The surface this antibody Fv covers, on a transcriptional regulator from an unclassified Efquatrovirus, is a set of strands bearing hydrophobic and basic side chains, flanked by acidic patches.

Target: MHYKWTEKGTDSNKDYHFIMWHEEEYDDVVVRCTYGNGSIGSYSTQKIFSKGEERYIYDELDKMKERLYEWSHK

Starting binder: VH: EVQLVESGGGLVKPGGSLRLSCAASGFTFDYYSDHWVRQAPGKGLEWVSSISSSFGSTYYADSVKGRFTISRDNSGNSLFLQMNSLRVEDTAVYYCARLTVRFLPLGVDRFLDNWGQGTLVTVSS VL: QSVLTQTPSASGTPGQRVTISCSGSRSILAKYSMYWFQQFPGAAPQLLIYRNDQRPSGVPARFSGSKSDTSASLAISGLRSEDEAHYYCAALMGFNSAGVFGGGTKVTVL

The two are predicted to dock like this:
Amino acid sequence: MHYKWTEKGTDSNKDYHFIMWHEEEYDDVVVRCTYGNGSIGSYSTQKIFSKGEERYIYDELDKMKERLYEWSHK
Amino acid sequence: EVQLVESGGGLVKPGGSLRLSCAASGFTFDYYSDHWVRQAPGKGLEWVSSISSSFGSTYYADSVKGRFTISRDNSGNSLFLQMNSLRVEDTAVYYCARLTVRFLPLGVDRFLDNWGQGTLVTVSS
Amino acid sequence: QSVLTQTPSASGTPGQRVTISCSGSRSILAKYSMYWFQQFPGAAPQLLIYRNDQRPSGVPARFSGSKSDTSASLAISGLRSEDEAHYYCAALMGFNSAGVFGGGTKVTVL
């Protein structure tokens, strides 16, 4: 199953689009974040969380946003 | 090209210690995990230990827990296995291996396709 | 010994089909993706099959994989002399966590 949500971006008309899912065949959680208006010019990054790493997810979401914001302004 | 090269193998007495190293070069991937896999002479493959690239989480086979410690430097270019309290049954060729990924829209392909040449550890009196 | 059990040997003549089995508990086979490795004498293992039945680039189509809830199989069709090697099944139980290997199957080409 996937879980999707959006957080407002710092730049006008850009948002952080998250999708998170559990990969049953590996017991991993995967999170993808895309920064943009949902199409052209979008930047994406992903993280994998193995069993026992779920406690890092909350802080990592902020780091993913920061990385995408920095990347988008290079 | 990606290359993994093990070193640090040798002859050691039971109860002794060795430190194995694995040098990674040609690295272009942002996401990977590193593994030690061993093979006793004339026997099959046995997973020993793993470490994550992102969070430094470590995982060990029951046969080595408390005796072996996996680590990696901050650059990810060197992988280590500290082996303490060695036993005759730890005698094996030790391989380092790097699992890499390809992200899909709703999935991740995982490839354990990068292996070093191996380093021989012999535990004998 | 190994939580994945393989037939210890298999043989065939050139052109034949050889099938290698890998069995284990339902807790592993029903859940985790199966990998297959080929190992020639004196060399490191090489990835042959990932995600039960997928071939990496460069692996010939005569190698095929399949999996059920209690077993996995590797088939070599059109057997060739260069296929003489050891073959291992494996399960990777997470990106960063434990893996398990089968005991290996020696394939001999007669």

All structures and outcomes here are computed predictions, and none has been checked by experiment. Numbering is sequential along each chain, not by an antibody scheme. Binder residues are marked VH or VL, and unmarked residues belong to the target.

Round 1 puts arginine in place of VL Tyr32, which hydrogen-bonds to Asp27. With the binder so modified, predicted affinity holds about steady, and the starting sequence remains the working design. Arginine only grazes the stretch from Glu24 to Asp27, and VL Lys31 loses its salt bridge to Asp27.

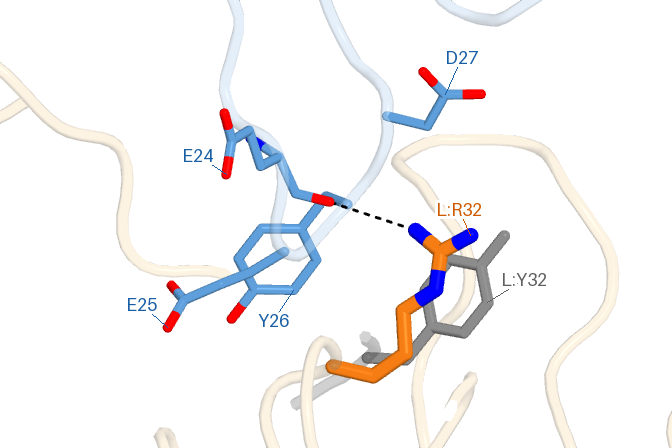
Arginine (orange) in place of VL Tyr32 (gray), with target Glu24, Glu25, Tyr26 and Asp27 (blue). Dashes in these pictures mark polar contacts in a single prediction; a bond that most other predictions lack is treated as absent in the text.

Round 2 tries serine in place of VH Tyr31, arginine in place of VH Tyr59 and methionine in place of VH Phe103. The originals touch, respectively, Lys47 and Ile48, the Lys51 backbone, and Gln46 and Ile48. The computed effect is roughly neutral for binding, and nothing is kept. Serine makes little contact, but arginine preserves the backbone hydrogen bond and methionine lies against Val30 and Gln46, perhaps compensating.

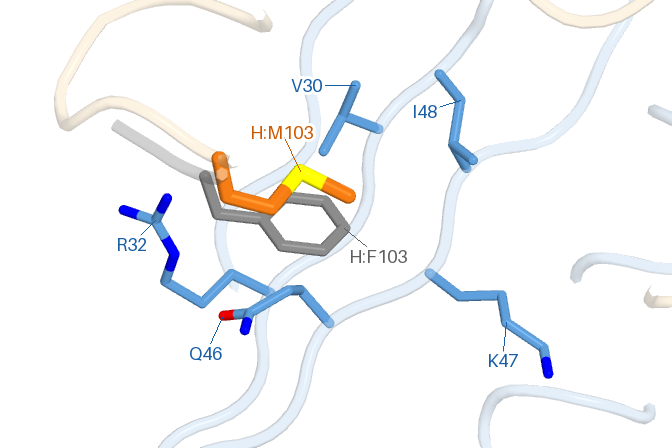
Methionine in place of VH Phe103, with target Val30, Arg32, Gln46, Lys47 and Ile48.

Round 3 puts tryptophan in place of VH Tyr31, tyrosine in place of VH Ser54 and serine in place of VH Phe103, all along the strand from Gln46 to Ile48. Introducing them greatly decreases predicted affinity. No reliable pose emerges, so crowding and lost hydrophobic contact are only possible explanations.

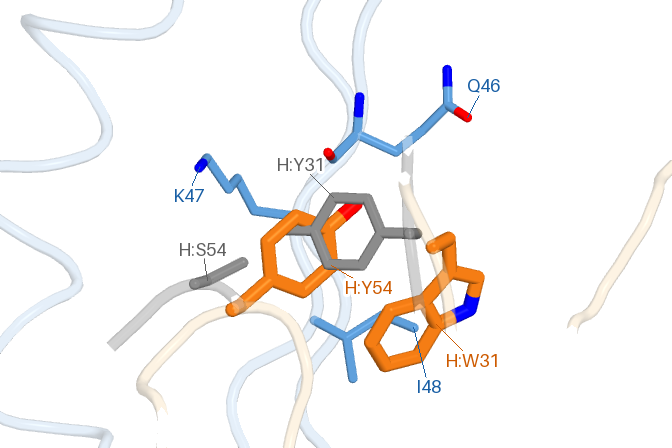
Tryptophan in place of VH Tyr31 and tyrosine in place of VH Ser54, overlaid on the earlier pose by target Gln46, Lys47 and Ile48.

Round 4 tests serine in place of VH Gly107, tyrosine in place of VH Val108, phenylalanine in place of VL Leu92 and leucine in place of VL Gly94. The valine rests against Glu23 and Val30, VL Gly94 shares a backbone hydrogen bond with Tyr26, and the others make glancing contact. In this binder, the set sharply reduces modelled binding. The pose is uncertain, but every replacement adds bulk that may not fit.

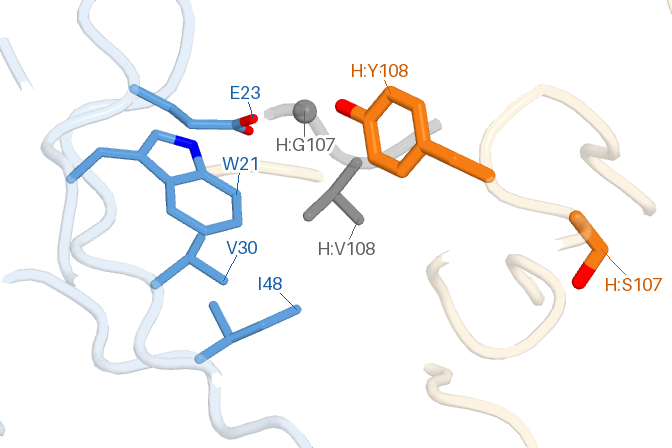
Tyrosine in place of VH Val108 and serine in place of VH Gly107, overlaid on the earlier pose by target Trp21, Glu23, Val30 and Ile48.

Round 5 puts aspartate in place of VH Tyr31, which lies against Lys47 and Ile48 and hydrogen-bonds to the latter's backbone. Through this replacement predicted affinity rises greatly, giving a new working design. Aspartate still touches both residues and forms a salt bridge with Lys47, which also gains contacts from VH Ser54, VH Phe55 and VH Phe103. Engaging this lysine probably outweighs the hydrogen bonds VL loses to Tyr26 and Ser50.

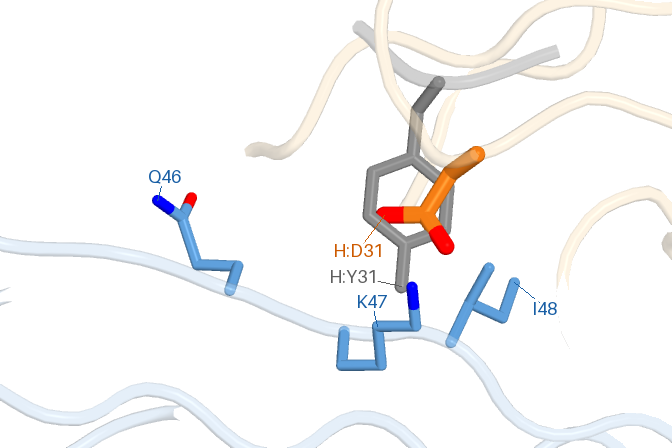
Aspartate in place of VH Tyr31, with target Gln46, Lys47 and Ile48.

Round 6 tries asparagine in place of VH Gly107, aspartate in place of VH Arg110 and serine in place of VL Asn96. Only the arginine is closely engaged, forming salt bridges with Glu23 and Asp28. The predicted effect is strongly unfavorable, with no dependable pose. An acid facing two acids plausibly repels them.

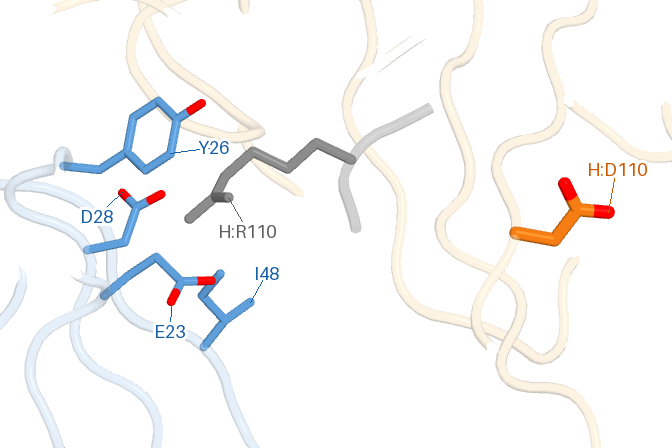
Aspartate in place of VH Arg110, overlaid on the earlier pose by target Glu23, Tyr26, Asp28 and Ile48.

Round 7 puts arginine in place of VH Ser54, a hydrogen-bond partner of Lys47. Introducing it decreases predicted affinity. Arginine pairs with Glu60 but brings positive charge beside Lys47, and VH Asp31 loses its salt bridge, apparently a poor trade.

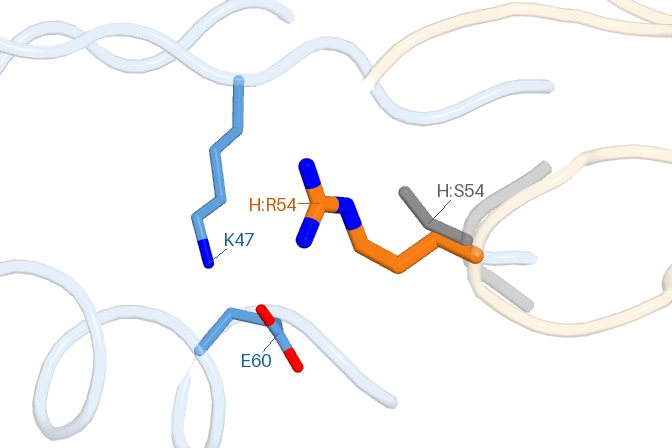
Arginine in place of VH Ser54, with target Lys47 and Glu60.

Round 8 combines arginine in place of VH Ser54 with serine in place of VH Gly107, arginine in place of VL Tyr32 and valine in place of VL Gly99. VH Gly107 grazes Trp21 and Glu23, the tyrosine now leans on Tyr26, and VL Gly99 has no lasting contact. In this binder, the combination boosts predicted binding, and all four enter the working design. VL Arg32 and VL Ser33 gain hydrogen bonds to Glu25, although the Lys47 salt bridge again disappears. Neither arginine helps alone in earlier rounds, so context seems to matter, and no single replacement earns the credit.

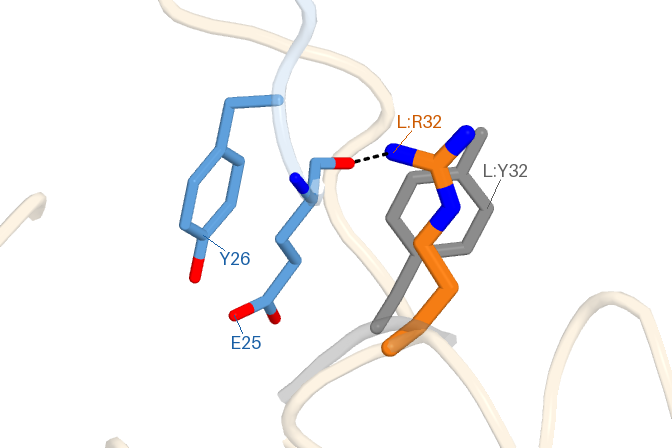
Arginine in place of VL Tyr32, with target Glu25 and Tyr26.

Round 9 tests aspartate in place of VH Phe29, glycine in place of VL Ala30 and leucine in place of VL Met93. Only the methionine even brushes the target, at Tyr26. With these modifications predicted affinity rises, and all three are carried forward. The contacts are essentially unchanged and do not explain the gain.

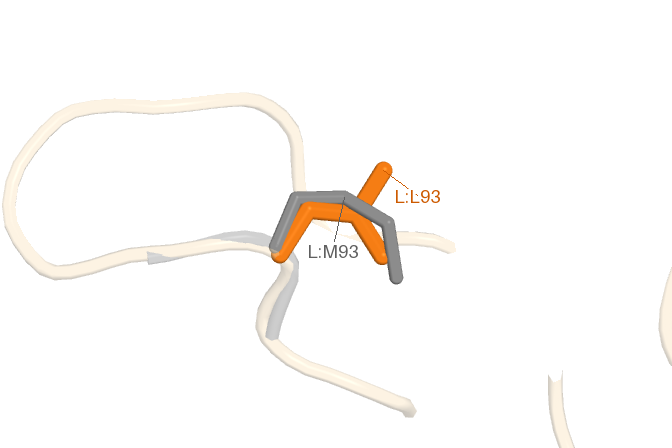
Leucine in place of VL Met93, with no target residue near enough to draw.

Round 10 puts tyrosine in place of each of VH Asp31, VL Arg32 and VL Asn96, which touch Ile48, Glu25 and, faintly, Ser50. The computed effect is highly unfavorable for binding, and the pose is unresolved. Two replacements undo adopted changes, possibly sacrificing useful charges.

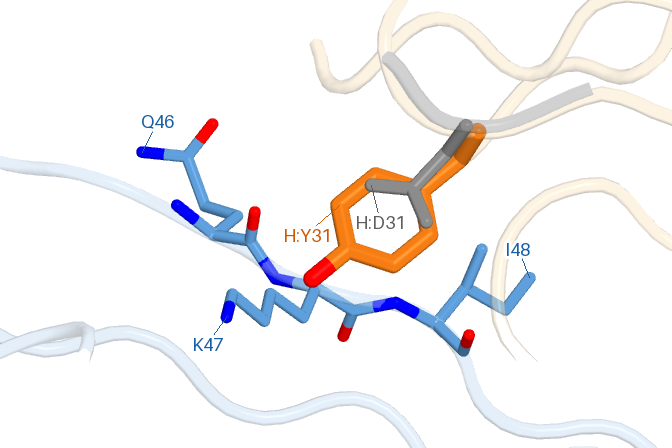
Tyrosine in place of VH Asp31, overlaid on the earlier pose by target Gln46, Lys47 and Ile48.

Round 11 tries aspartate in place of VH Ser107, which skims Trp21 and Glu23. Introducing it steeply decreases predicted affinity and leaves no trustworthy pose. Repulsion from Glu23 is a likely cause, since charge acts even without close contact.

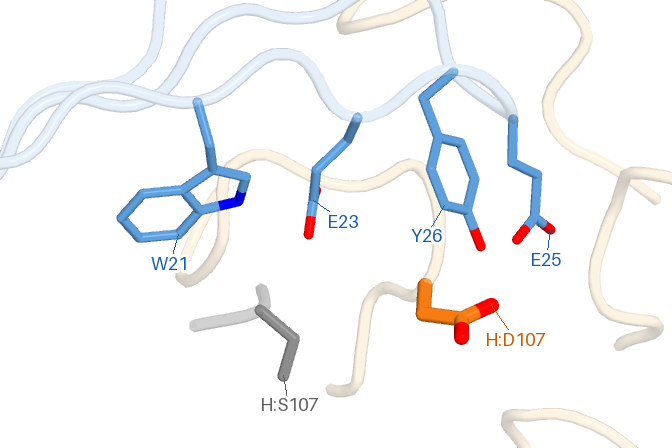
Aspartate in place of VH Ser107, overlaid on the earlier pose by target Trp21, Glu23, Glu25 and Tyr26.

Round 12 puts leucine in place of VH Phe103, glycine in place of VL Leu93 and lysine in place of VL Asn96. The phenylalanine covers Val30 and Gln46 through Ile48, while the others graze Tyr26 and Ser50. In this binder, the trio greatly reduces modelled binding. The pose is unclear, though a smaller hydrophobic contact and a looser VL loop could both contribute.

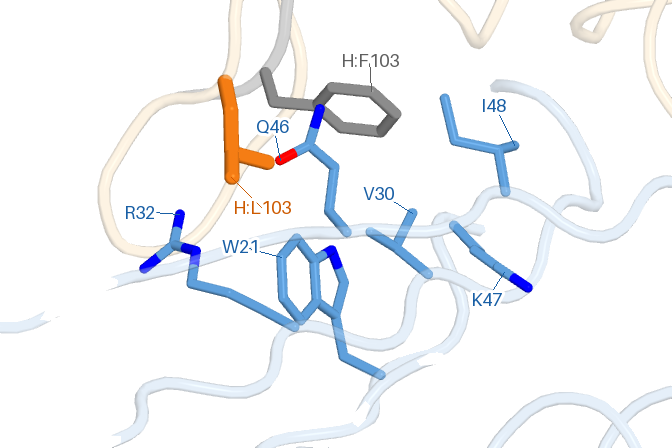
Leucine in place of VH Phe103, with target Trp21, Val30, Arg32, Gln46, Lys47 and Ile48.

Round 13 tests leucine in place of VH Phe103, isoleucine in place of VH Leu104, lysine in place of VH Leu106 and asparagine in place of VH Arg110. Their partners include Ile48, Arg32, Ile19 and Asp28, respectively. With the loop so modified, predicted affinity falls steeply and no pose is convincing. Removing the arginine's charge and some hydrophobic surface may be responsible.

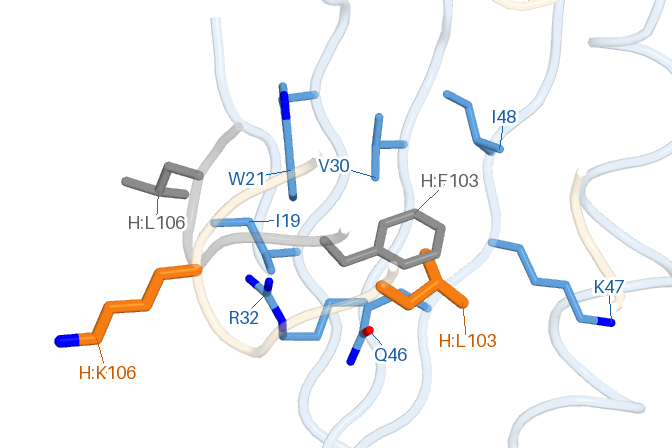
Leucine in place of VH Phe103 and lysine in place of VH Leu106, overlaid on the earlier pose by target residues including Ile19, Val30 and Ile48.

Round 14 brings tyrosine in place of VH Phe55, phenylalanine in place of VH Tyr59, valine in place of VH Ser107 and lysine in place of VL Arg32. VH Phe55 nestles among Phe49, Glu53, Tyr56 and Glu60, and the others meet Lys51, Glu23 (lightly) and Glu25. The predicted effect is very unfavorable. Tyrosine gains a hydrogen bond to Glu60, but the Lys51 bond and packing against Phe49 and Ile19 vanish, probably costing more.

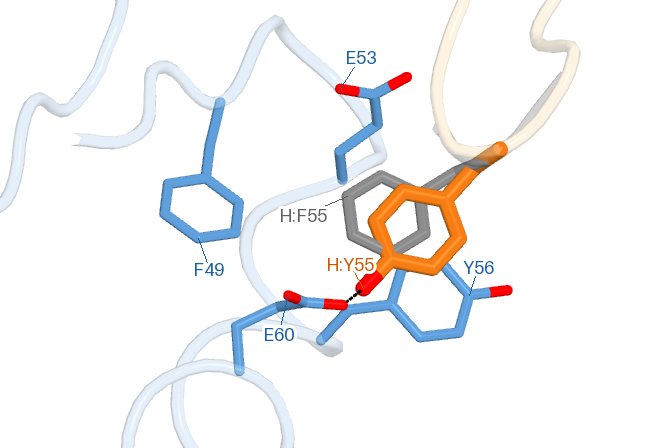
Tyrosine in place of VH Phe55, with target Phe49, Glu53, Tyr56 and Glu60.

Round 15 repeats tyrosine in place of VH Phe55, with phenylalanine in place of VH Leu104, asparagine in place of VH Pro105 and glutamine in place of VL Tyr35. The leucine and proline backbones hydrogen-bond to target Arg32, and VL Tyr35 brushes Tyr26. Introducing the four decreases predicted affinity. Lost hydrogen bonds to Arg32, Glu23 and Glu25 may outweigh new polar contacts with Glu60.

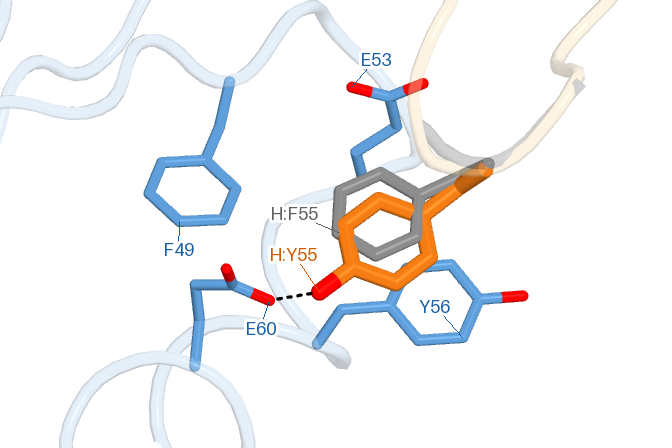
Tyrosine in place of VH Phe55, beside target Phe49, Glu53, Tyr56 and Glu60.

Round 16 tries histidine in place of VH Ser57, asparagine in place of VH Ser107, valine in place of VH Arg110 and tyrosine in place of VL Arg32. All four originals face acids, among them Glu53, Glu23 and Glu25. In this binder, the set severely reduces expected binding. No firm pose results, but removing two positive charges plausibly spoils the electrostatic match.

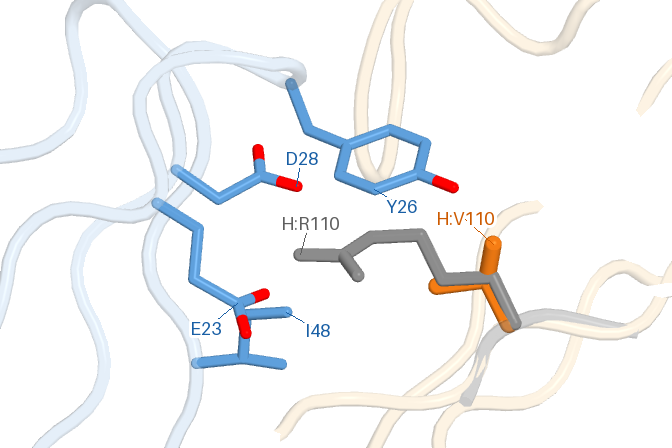
Valine in place of VH Arg110, overlaid on the earlier pose by target Glu23, Tyr26, Asp28 and Ile48.

Round 17 puts serine in place of VH Pro105, phenylalanine in place of VH Leu106 and arginine in place of VL Tyr35, which meet target Arg32, Ile19 and, marginally, Tyr26. Through these replacements predicted affinity falls. Serine keeps the backbone bond, phenylalanine also reaches His2, and arginine hydrogen-bonds to Tyr26, so the contacts leave the decline unexplained.

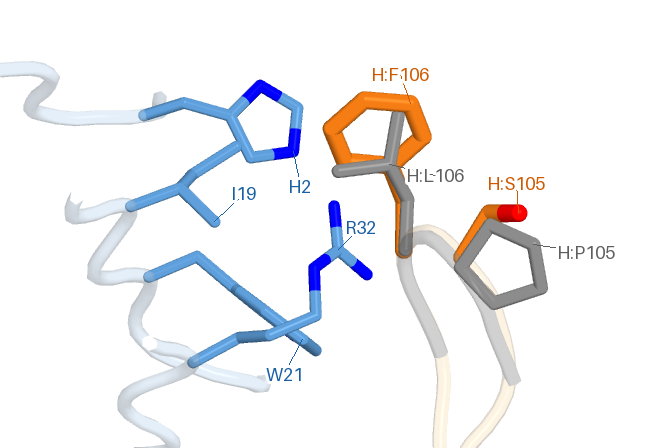
Phenylalanine in place of VH Leu106 and serine in place of VH Pro105, with target His2, Ile19, Trp21 and Arg32.

Round 18 tests glutamate in place of both VH Asp31 and VH Leu106, phenylalanine in place of VH Ser107 and serine in place of VL Ala98. The first two rest on Ile48 and Ile19, and the others make little or no contact. The computed effect is strongly unfavorable for binding. VH Glu31 keeps Ile48, but VH Glu106 loses Ile19 and VH Arg54 leaves Lys47. Charge probably suits the hydrophobic Ile19 site poorly.

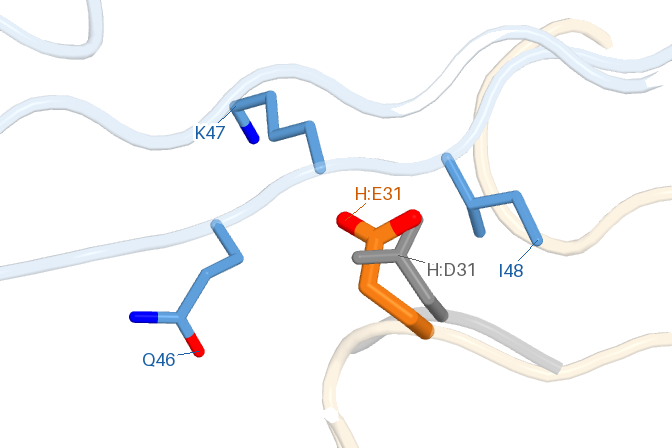
Glutamate in place of VH Asp31, with target Gln46, Lys47 and Ile48.

The best design overall is the working design from round 9. It accumulates the replacements of rounds 5, 8 and 9 and is predicted to bind far better than the start, with a confidently modelled interface.

Final binder: VH: EVQLVESGGGLVKPGGSLRLSCAASGFTDDDYSDHWVRQAPGKGLEWVSSISSRFGSTYYADSVKGRFTISRDNSGNSLFLQMNSLRVEDTAVYYCARLTVRFLPLSVDRFLDNWGQGTLVTVSS VL: QSVLTQTPSASGTPGQRVTISCSGSRSILGKRSMYWFQQFPGAAPQLLIYRNDQRPSGVPARFSGSKSDTSASLAISGLRSEDEAHYYCAALLGFNSAVVFGGGTKVTVL

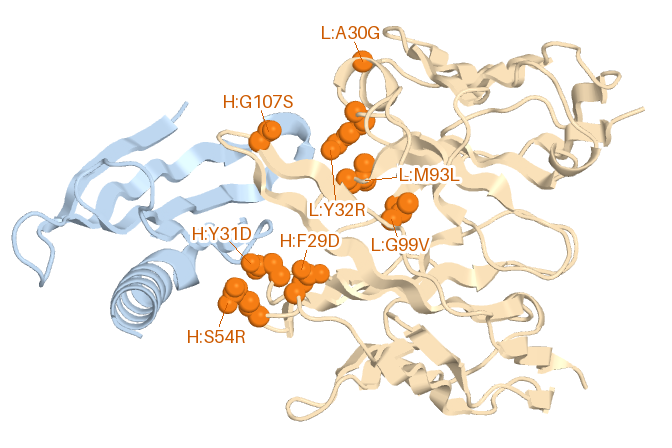
The final complex, with the target pale blue, the binder pale orange and side chains that differ from the start as orange spheres.

Against this target, the predictions favor hydrophobic contacts bordered by matched charges. VH Phe103, VH Leu106, VH Val108 and VL Phe95 cover Ile19, Val30 and Ile48, while VH Phe55 sits against Phe49 and Tyr56. Arginines at VH 110 and VL 32 face Glu23, Asp28 and Glu25, and VH Asp30 pairs with Arg67. Small hydroxyl side chains at VH 52 and VH 57 hold Glu53, and the backbone of VH 104 and VH 105 holds target Arg32. Aspartate at VH 31 gives the only gain traceable to one replacement, although its salt bridge does not persist.

The predictions most directly disfavor aspartate at VH 107 and arginine introduced alone at VH 54. Less certainly, since the evidence comes from combined replacements, they favor keeping VH Arg110 and VH Phe55, and avoiding charge at VH 106 or large side chains at VH 107 and VH 108.